Fitting an antibody to a Salinibacter heavy-metal-associated domain

A protein surface rich in charges and exposed backbone poses a chemical problem: water already satisfies its polar groups, and a binder must compensate for the water it displaces. The site on this heavy-metal-associated domain-containing protein from Salinibacter was such a surface, formed largely from loops, with a pair of aromatic side chains among the polar ones. The binder was an antibody Fv. All structures and binding effects described here were predicted by computer, and none was measured in a laboratory.

Target sequence: MSQDASGESTTPASFQQVVLRVEGMTCAACPKTVRTSLEGVEGVYSAKATFKPPEAVVRFDPDKVSVEDLTTATKNAGFPSQPKNSS

Starting design: VH: EVQLQESGPSLVKPSQTLSLTCSVTGDSVRRHGASWIRKFPGNKLEYMGYITSRLKTIYHPSLKSRISITRDTSKNQHYLQLSSVTTEDTATYYCANSNLKYWGEGTLVTVSA VL: DIVLTQSPATLSVTPGDSVSLSCRASQSIGDAVHWYQQKSHESPRLLIKYADDLESGIPSRFSGSGSGTDFTLSINSVETEDFGMYFCQQIERKPETFGGGTKLEIK

Predicted starting complex, target first:
């Protein structure tokens, strides 16, 4: 058995982080509405939204919620979004 | 406002199944799942498991063979079942939401012959 | 499982004192620590997310710091309502484990 190979942990991570590019953020109160819509999603631990850049950083349990659930939540609040590295 | 309340027997005999109910008001169990957490004598907390709004269950590995978390949308309730209990299962049991911001009041369950 | 060790087990203080409570993880968990308060006859209350992110509605006298394996909950000028148990929780890896708690009590 080679000692230079370490087994990668298979223990499930409790959270993932995603950055969403958020459309329609044209007002000072918009980041609060986006944050609140994300915080209402089952499995979200934290959400932070900014106006410049128009983004949300979300930490969530991938066993409880998907990125699609997050983008659906912001869309339903009036702010369509997509993951930044999704192009 | 979301409120959760645990209910069930306060005394259970060894080898029986512990059954608890979490009643939810101010939210729908169809849209949001629930966590179950217990606090042992001596203040040790254990995250027991979770049921999602889509009925996916996530259980603590040490409990996986004995635990079942379910729901009933018509009663707006979640349920915990823990089979084959021993005195080591004596604890205060809480239900909570997914991010552990809203907790029930807790219910003490004693497992004793 | 990741073990969280809280110290001290009990901390006796006078209202107005400032205090720090320690939580140490058995392996690096980045900033993935939440803090809870539990007063007598109450359920736990979420105070801080991800080491330093104060939960909405929690007084600003509470703060958190740390990363990796060493984390601190600080209370600036303890008030009589702050006495009780404090728990840290890691959420880096399942199962999400809790520390054994620190009891903050009146001197």
């Amino acid at each position: 058995m080679s000692q230079d190979a370490s087994g990668e942990s298979t223990t499930p991570a409790s959270f993932q982080q995603v950055v969403l590019r958020v459309e329609g953020m044209t007002c000072a109160a918009c980041p609060k509405t986006v944050r609140t819509s994300l915080e209402g999603v089952e499995g979200v631990y934290s959400a932070k939204a900014t106006f410049k850049p128009p983004e949300a950083v979300v930490r969530f349990d991938p066993d409880k919620v998907s990125v699609e659930d997050l983008t659906t939540a912001t869309k339903n609040a009036g702010f369509p979004s997509q993951p930044k590295n999704s192009s | 406002e979301v409120q959760l309340q645990e209910s069930g027997p306060s005394l259970v005999k060894p080898s029986q199944t512990l059954s608890l109910t979490c009643s939810v008001t101010g939210d729908s169990v169809r849209r949001h799942g629930a966590s179950w957490i217990r606090k042992f004598p001596g203040n040790k907390l254990e995250y027991m498991g979770y049921i999602t709004s889509r009925l996916k269950t996530i259980y603590h590995p040490s409990l996986k063979s004995r635990i079942s978390i379910t729901r009933d949308t018509s009663k707006n309730q979640h349920y915990l079942q823990l089979s084959s209990v021993t005195t080591e299962d004596t604890a205060t049991y809480y239900c909570a939401n997914s991010n552990l911001k809203y907790w029930g009041e807790g219910t003490l369950v004693t497992v004793s012959a | 499982d990741i073990v969280l060790t809280q110290s001290p087990a009990t901390l006796s203080v006078t209202p107005g004192d400032s205090v720090s409570l320690s939580c140490r993880a058995s392996q690096s968990i980045g900033d993935a620590v939440h803090w809870y308060q539990q007063k007598s006859h109450e359920s736990p209350r979420l105070l801080i997310k991800y080491a330093d992110d104060l939960e909405s509605g929690i007084p600003s006298r509470f703060s958190g710091s740390g990363s990796g394996t060493d984390f601190t909950l600080s209370i600036n000028s303890v008030e009589t309502e702050d006495f009780g148990m404090y728990f840290c929780q890691q959420i880096e890896r399942k199962p999400e484990t809790f520390g054994g708690g620190t009891k903050l009590e009146i001197k």

Residues were numbered sequentially along each chain, without an antibody numbering scheme. In the starting model, the heavy chain faced target Glu42, Asp63 and Lys64, while the light chain met the target loop around Ser14 and the strand residues Tyr45 and Arg59. Each round tested a substitution against the template, the best design up to that point.

Round 1 made light-chain I91V, and predicted affinity decreased sharply. In CDR-L3, Ile91 had rested against target Tyr45 while its backbone hydrogen-bonded to target Ser14. With valine, the complex could not be modelled reliably. A side chain shorter by one carbon may have reached the ring poorly.

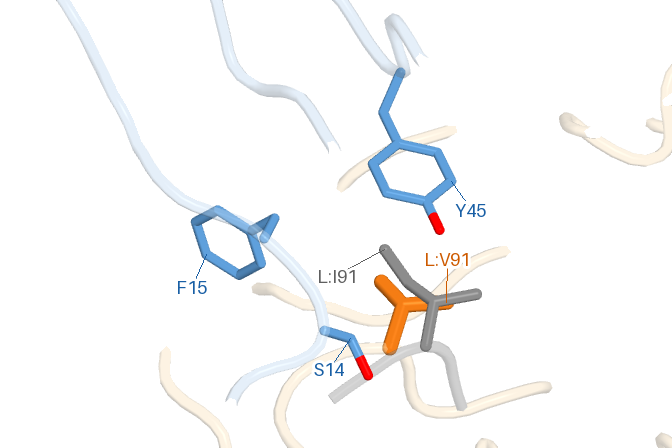
Light-chain I91V is shown with the old side chain in gray, the new one in orange, and target Ser14, Phe15 and Tyr45 in blue. Each close-up shows one of several predicted models, with close polar atoms joined by dashes; a bond that most other predictions lack is treated as absent in the text.

In round 2, heavy-chain S53N underperformed in silico. This CDR-H2 serine had bonded to target Glu42 through both backbone and hydroxyl, whereas asparagine kept only the backbone bond. Heavy-chain Tyr50 also lost hold of that glutamate, and light-chain His34 left target Tyr45. The compact hydroxyl probably fitted the carboxylate better than the longer amide.

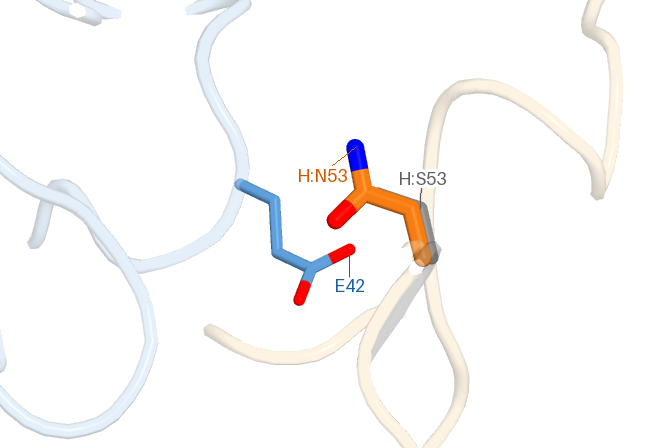
Heavy-chain S53N is shown beside target Glu42.

Light-chain R93P, in round 3, brought a large predicted loss. The CDR-L3 arginine had donated a hydrogen bond to the backbone of target Thr11, and the variant gave no dependable binding geometry. Proline could not supply that bond and may also have distorted a loop whose neighboring residues paired with target backbone.

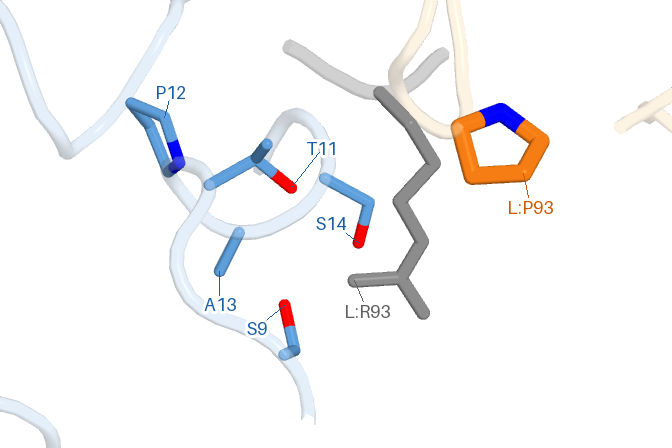
Light-chain R93P appears with target Ser9 and Thr11 through Ser14.

Round 4 introduced light-chain K49E, which was predicted to diminish binding. The framework lysine had only grazed target Glu39, Tyr45 and Ser46, and glutamate brushed the tyrosine alone. Heavy-chain His32 and Ser98 lost their bonds to target backbone. Repulsion from target Glu39 might have shifted the fit.

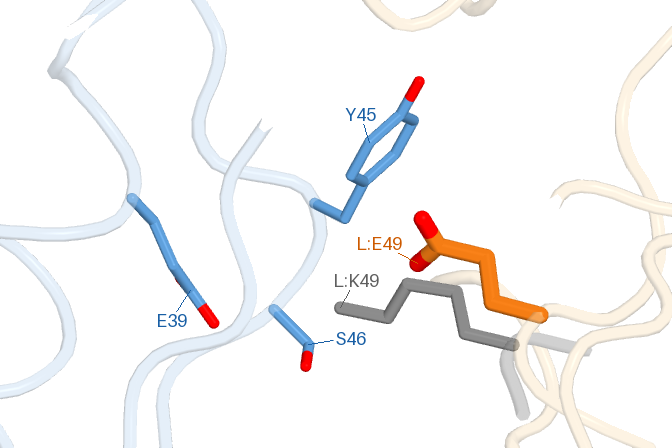
Light-chain K49E is drawn with target Glu39, Tyr45 and Ser46.

With heavy-chain I58H in round 5, the antibody was predicted to bind more weakly. Ile58, in CDR-H2, had lain against target Asp63 and Lys64, but histidine scarcely reached the aspartate. Meanwhile heavy-chain Tyr50 switched from target Glu42 to Asp63. The imidazole apparently offered little in exchange for the lost packing.

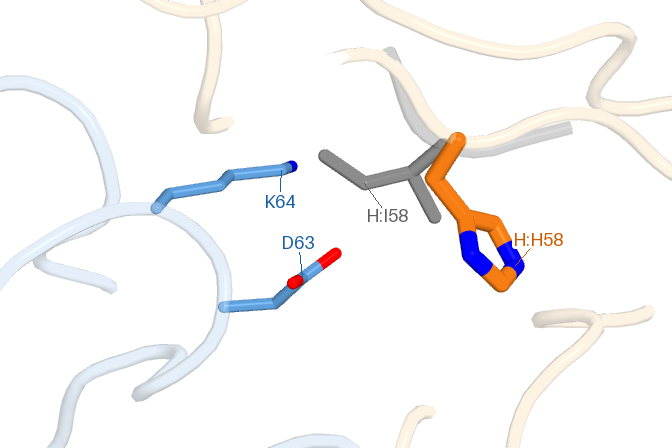
Heavy-chain I58H is shown near target Asp63 and Lys64.

Round 6 tried heavy-chain I58F, and predicted affinity decreased. Phenylalanine kept neither of the isoleucine's contacts. Heavy-chain Tyr50 made the same switch, and heavy-chain His32 lost its bond to target Gly40. A flat, uncharged ring seemed a poor partner for this charged loop.

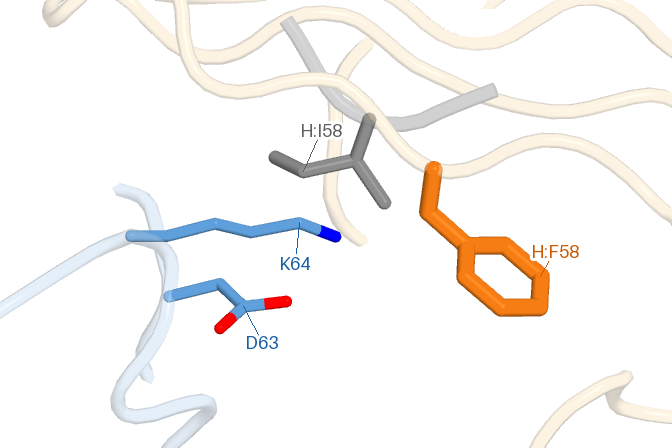
Heavy-chain I58F is shown near target Asp63 and Lys64.

Light-chain H34S gave a predicted loss in round 7. The CDR-L1 histidine had leaned on target Tyr45, while serine, presumably too short, made no lasting contact. The bond from heavy-chain His32 to target Gly40 also disappeared.

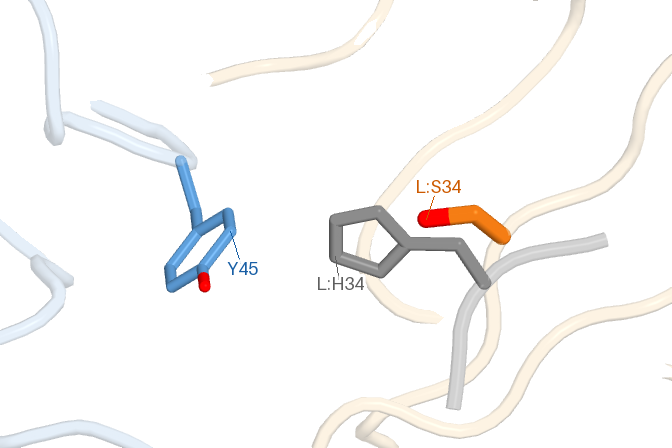
Light-chain H34S appears beside target Tyr45.

In round 8, light-chain D31A underperformed the template in silico. Asp31 of CDR-L1 had formed a salt bridge with target Arg59, and alanine found no partner. Heavy-chain His32 and Ser98 lost contacts as well. The result suggested that the charge pair helped seat the antibody.

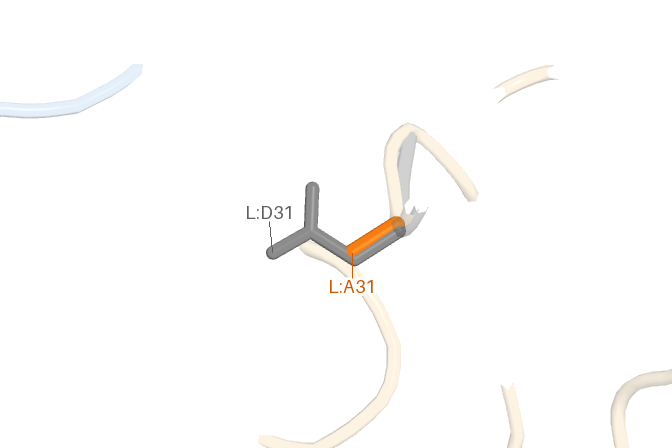
Light-chain D31A is shown with the old binder laid onto the new pose and no target residue close enough to draw.

Round 9 placed light-chain D31I at the same position, and predicted affinity decreased steeply. No trustworthy model of the complex emerged. Like alanine, isoleucine could not pair with target Arg59, and its branched hydrocarbon bulk may have added a further penalty.

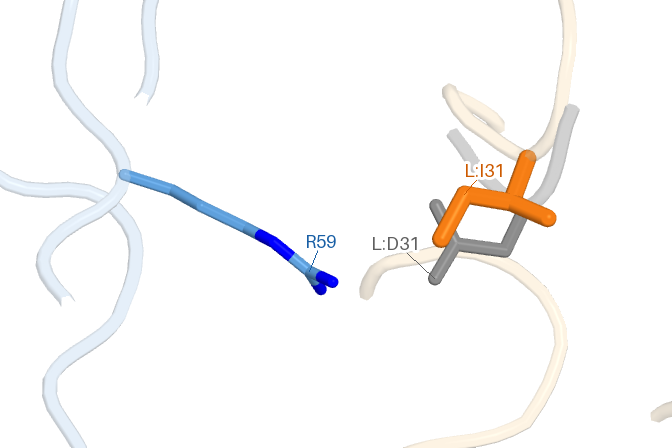
Light-chain D31I is drawn with target Arg59.

Heavy-chain S98G, in round 10, was predicted to diminish binding. The CDR-H3 serine had touched target Glu42, hydrogen-bonded to the backbone of target Gly43, and used its own backbone to bond to target Lys64. Glycine preserved only the Lys64 bond. Heavy-chain Thr52 lost contact with that lysine, and new packing between heavy-chain Asn99 and target Tyr45 evidently did not compensate.

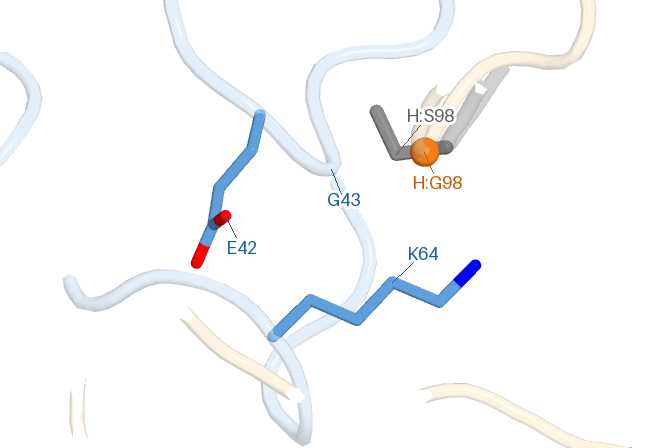
Heavy-chain S98G is shown among target Glu42, Gly43 and Lys64.

Round 11 made light-chain D53Y, and the variant was predicted to bind far more weakly. The CDR-L2 aspartate had made only glancing contact with target Ser46 and Lys48, and the tyrosine variant could not be placed with confidence. Lost attraction to the lysine or crowding by the ring was plausible, but such faint contacts did not explain so large an effect.

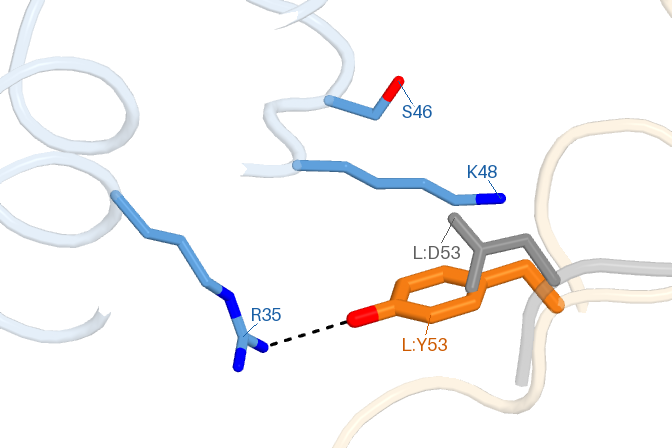
Light-chain D53Y appears with target Arg35, Ser46 and Lys48.

In round 12, heavy-chain S98A produced a large predicted loss. Alanine lacked the hydroxyl that had bonded to target Gly43, and the bound arrangement became uncertain. Glycine had lacked it too at less cost, perhaps because its flexibility let the loop adjust.

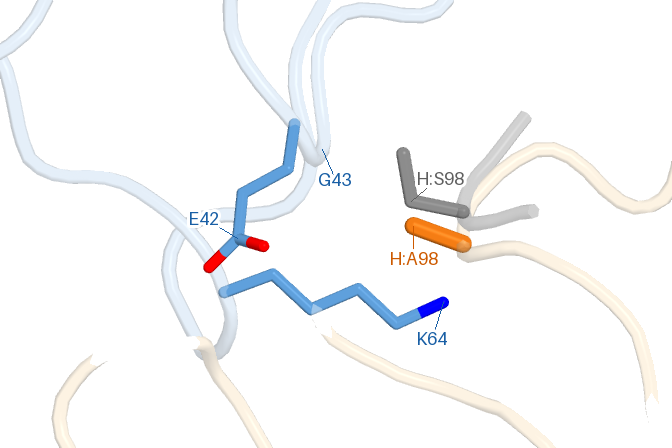
Heavy-chain S98A is shown among target Glu42, Gly43 and Lys64.

Light-chain V33L underperformed in silico in round 13. Neither residue at this CDR-L1 position engaged the target consistently, although heavy-chain His32 lost its bond to target Gly40. Any effect was presumably indirect. The starting design remained the template.

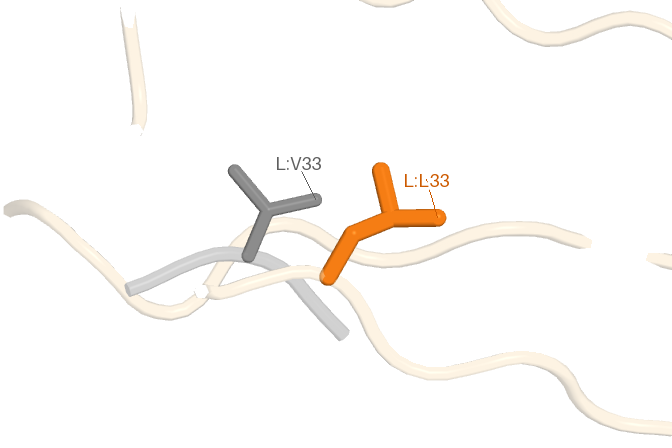
Light-chain V33L is shown with no target residue near enough to draw.

Round 14 introduced heavy-chain I58R, and predicted affinity increased. Arginine traded the isoleucine's packing for a salt bridge with target Asp63, which gave up its bridge to light-chain Lys94. Light-chain Lys49 gained a bond to the backbone of target Tyr45. Heavy-chain Tyr50 moved from target Glu42 to Asp63, but it had also done so with histidine and phenylalanine, so arginine's charge and reach were the likelier explanation. This variant became the template.

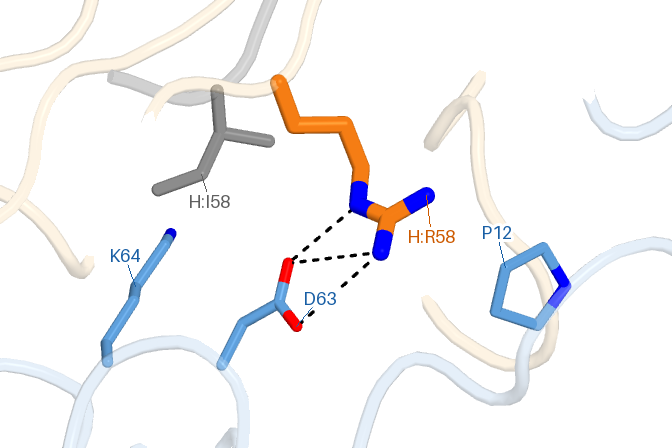
Heavy-chain I58R is drawn with target Pro12, Asp63 and Lys64.

Heavy-chain N99T, in round 15, was predicted to boost binding greatly over that template. The CDR-H3 asparagine had hydrogen-bonded to the backbone of target Val44, whereas threonine nestled against target Gly43, Val44 and Tyr45. The close fit of a small branched side chain seemed to outweigh both the lost bond and a new approach of light-chain Lys94 to the like-charged target Lys64. The substitution was carried forward.

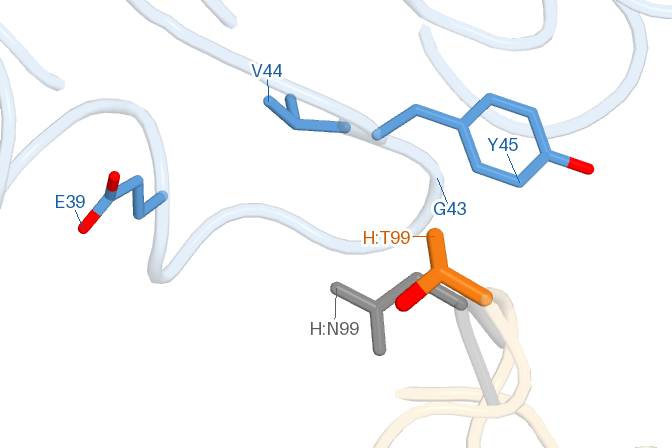
Heavy-chain N99T appears with target Glu39, Gly43, Val44 and Tyr45.

Round 16 tested heavy-chain Y50I, and predicted affinity decreased sharply. In the template, this CDR-H2 tyrosine had hydrogen-bonded to target Asp63 and lain against both it and target Lys64. The variant yielded no convincing complex, possibly because isoleucine offered neither the hydroxyl nor the broad ring. Tyrosine was retained.

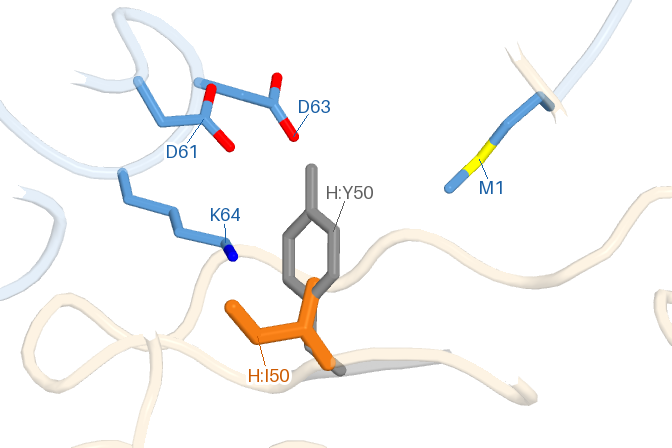
Heavy-chain Y50I is shown with the variant laid onto the earlier design's pose, near target Asp61, Asp63 and Lys64.

The best design overall combined heavy-chain I58R and N99T and was predicted to bind far more tightly than the starting antibody.

Final design: VH: EVQLQESGPSLVKPSQTLSLTCSVTGDSVRRHGASWIRKFPGNKLEYMGYITSRLKTRYHPSLKSRISITRDTSKNQHYLQLSSVTTEDTATYYCANSTLKYWGEGTLVTVSA VL: DIVLTQSPATLSVTPGDSVSLSCRASQSIGDAVHWYQQKSHESPRLLIKYADDLESGIPSRFSGSGSGTDFTLSINSVETEDFGMYFCQQIERKPETFGGGTKLEIK

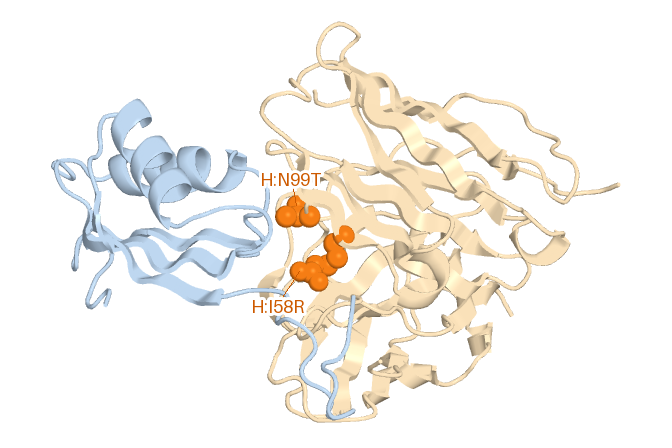
The whole final complex is shown with the target in pale blue, the binder in pale orange, and side chains that differ from the start as orange spheres.

Taken together, the predictions favored opposite charges facing the target's charged residues: heavy-chain Arg58 at target Asp63, and light-chain Asp31 at target Arg59. Light-chain Asp53 also bridged to target Lys48 in the final model. Along the target's Glu42 and Gly43 loop they favored small hydroxyl side chains, heavy-chain Ser53 and Ser98. Around target Tyr45 they favored close packing from heavy-chain Thr99 and light-chain Ile91 and His34. Heavy-chain Tyr50 supplied a ring and hydroxyl at target Asp63 and Lys64, while light-chain residues 91 to 94 held the target's Thr11 to Ser14 loop largely through backbone bonds.

The predictions disfavored trimming the side chains around target Tyr45, replacing those serines or aspartates, and exchanging heavy-chain Tyr50 for isoleucine. They also argued against rings at heavy-chain position 58, proline at light-chain position 93, and treating positions with little target contact, such as light-chain 33 and 49, as free to change.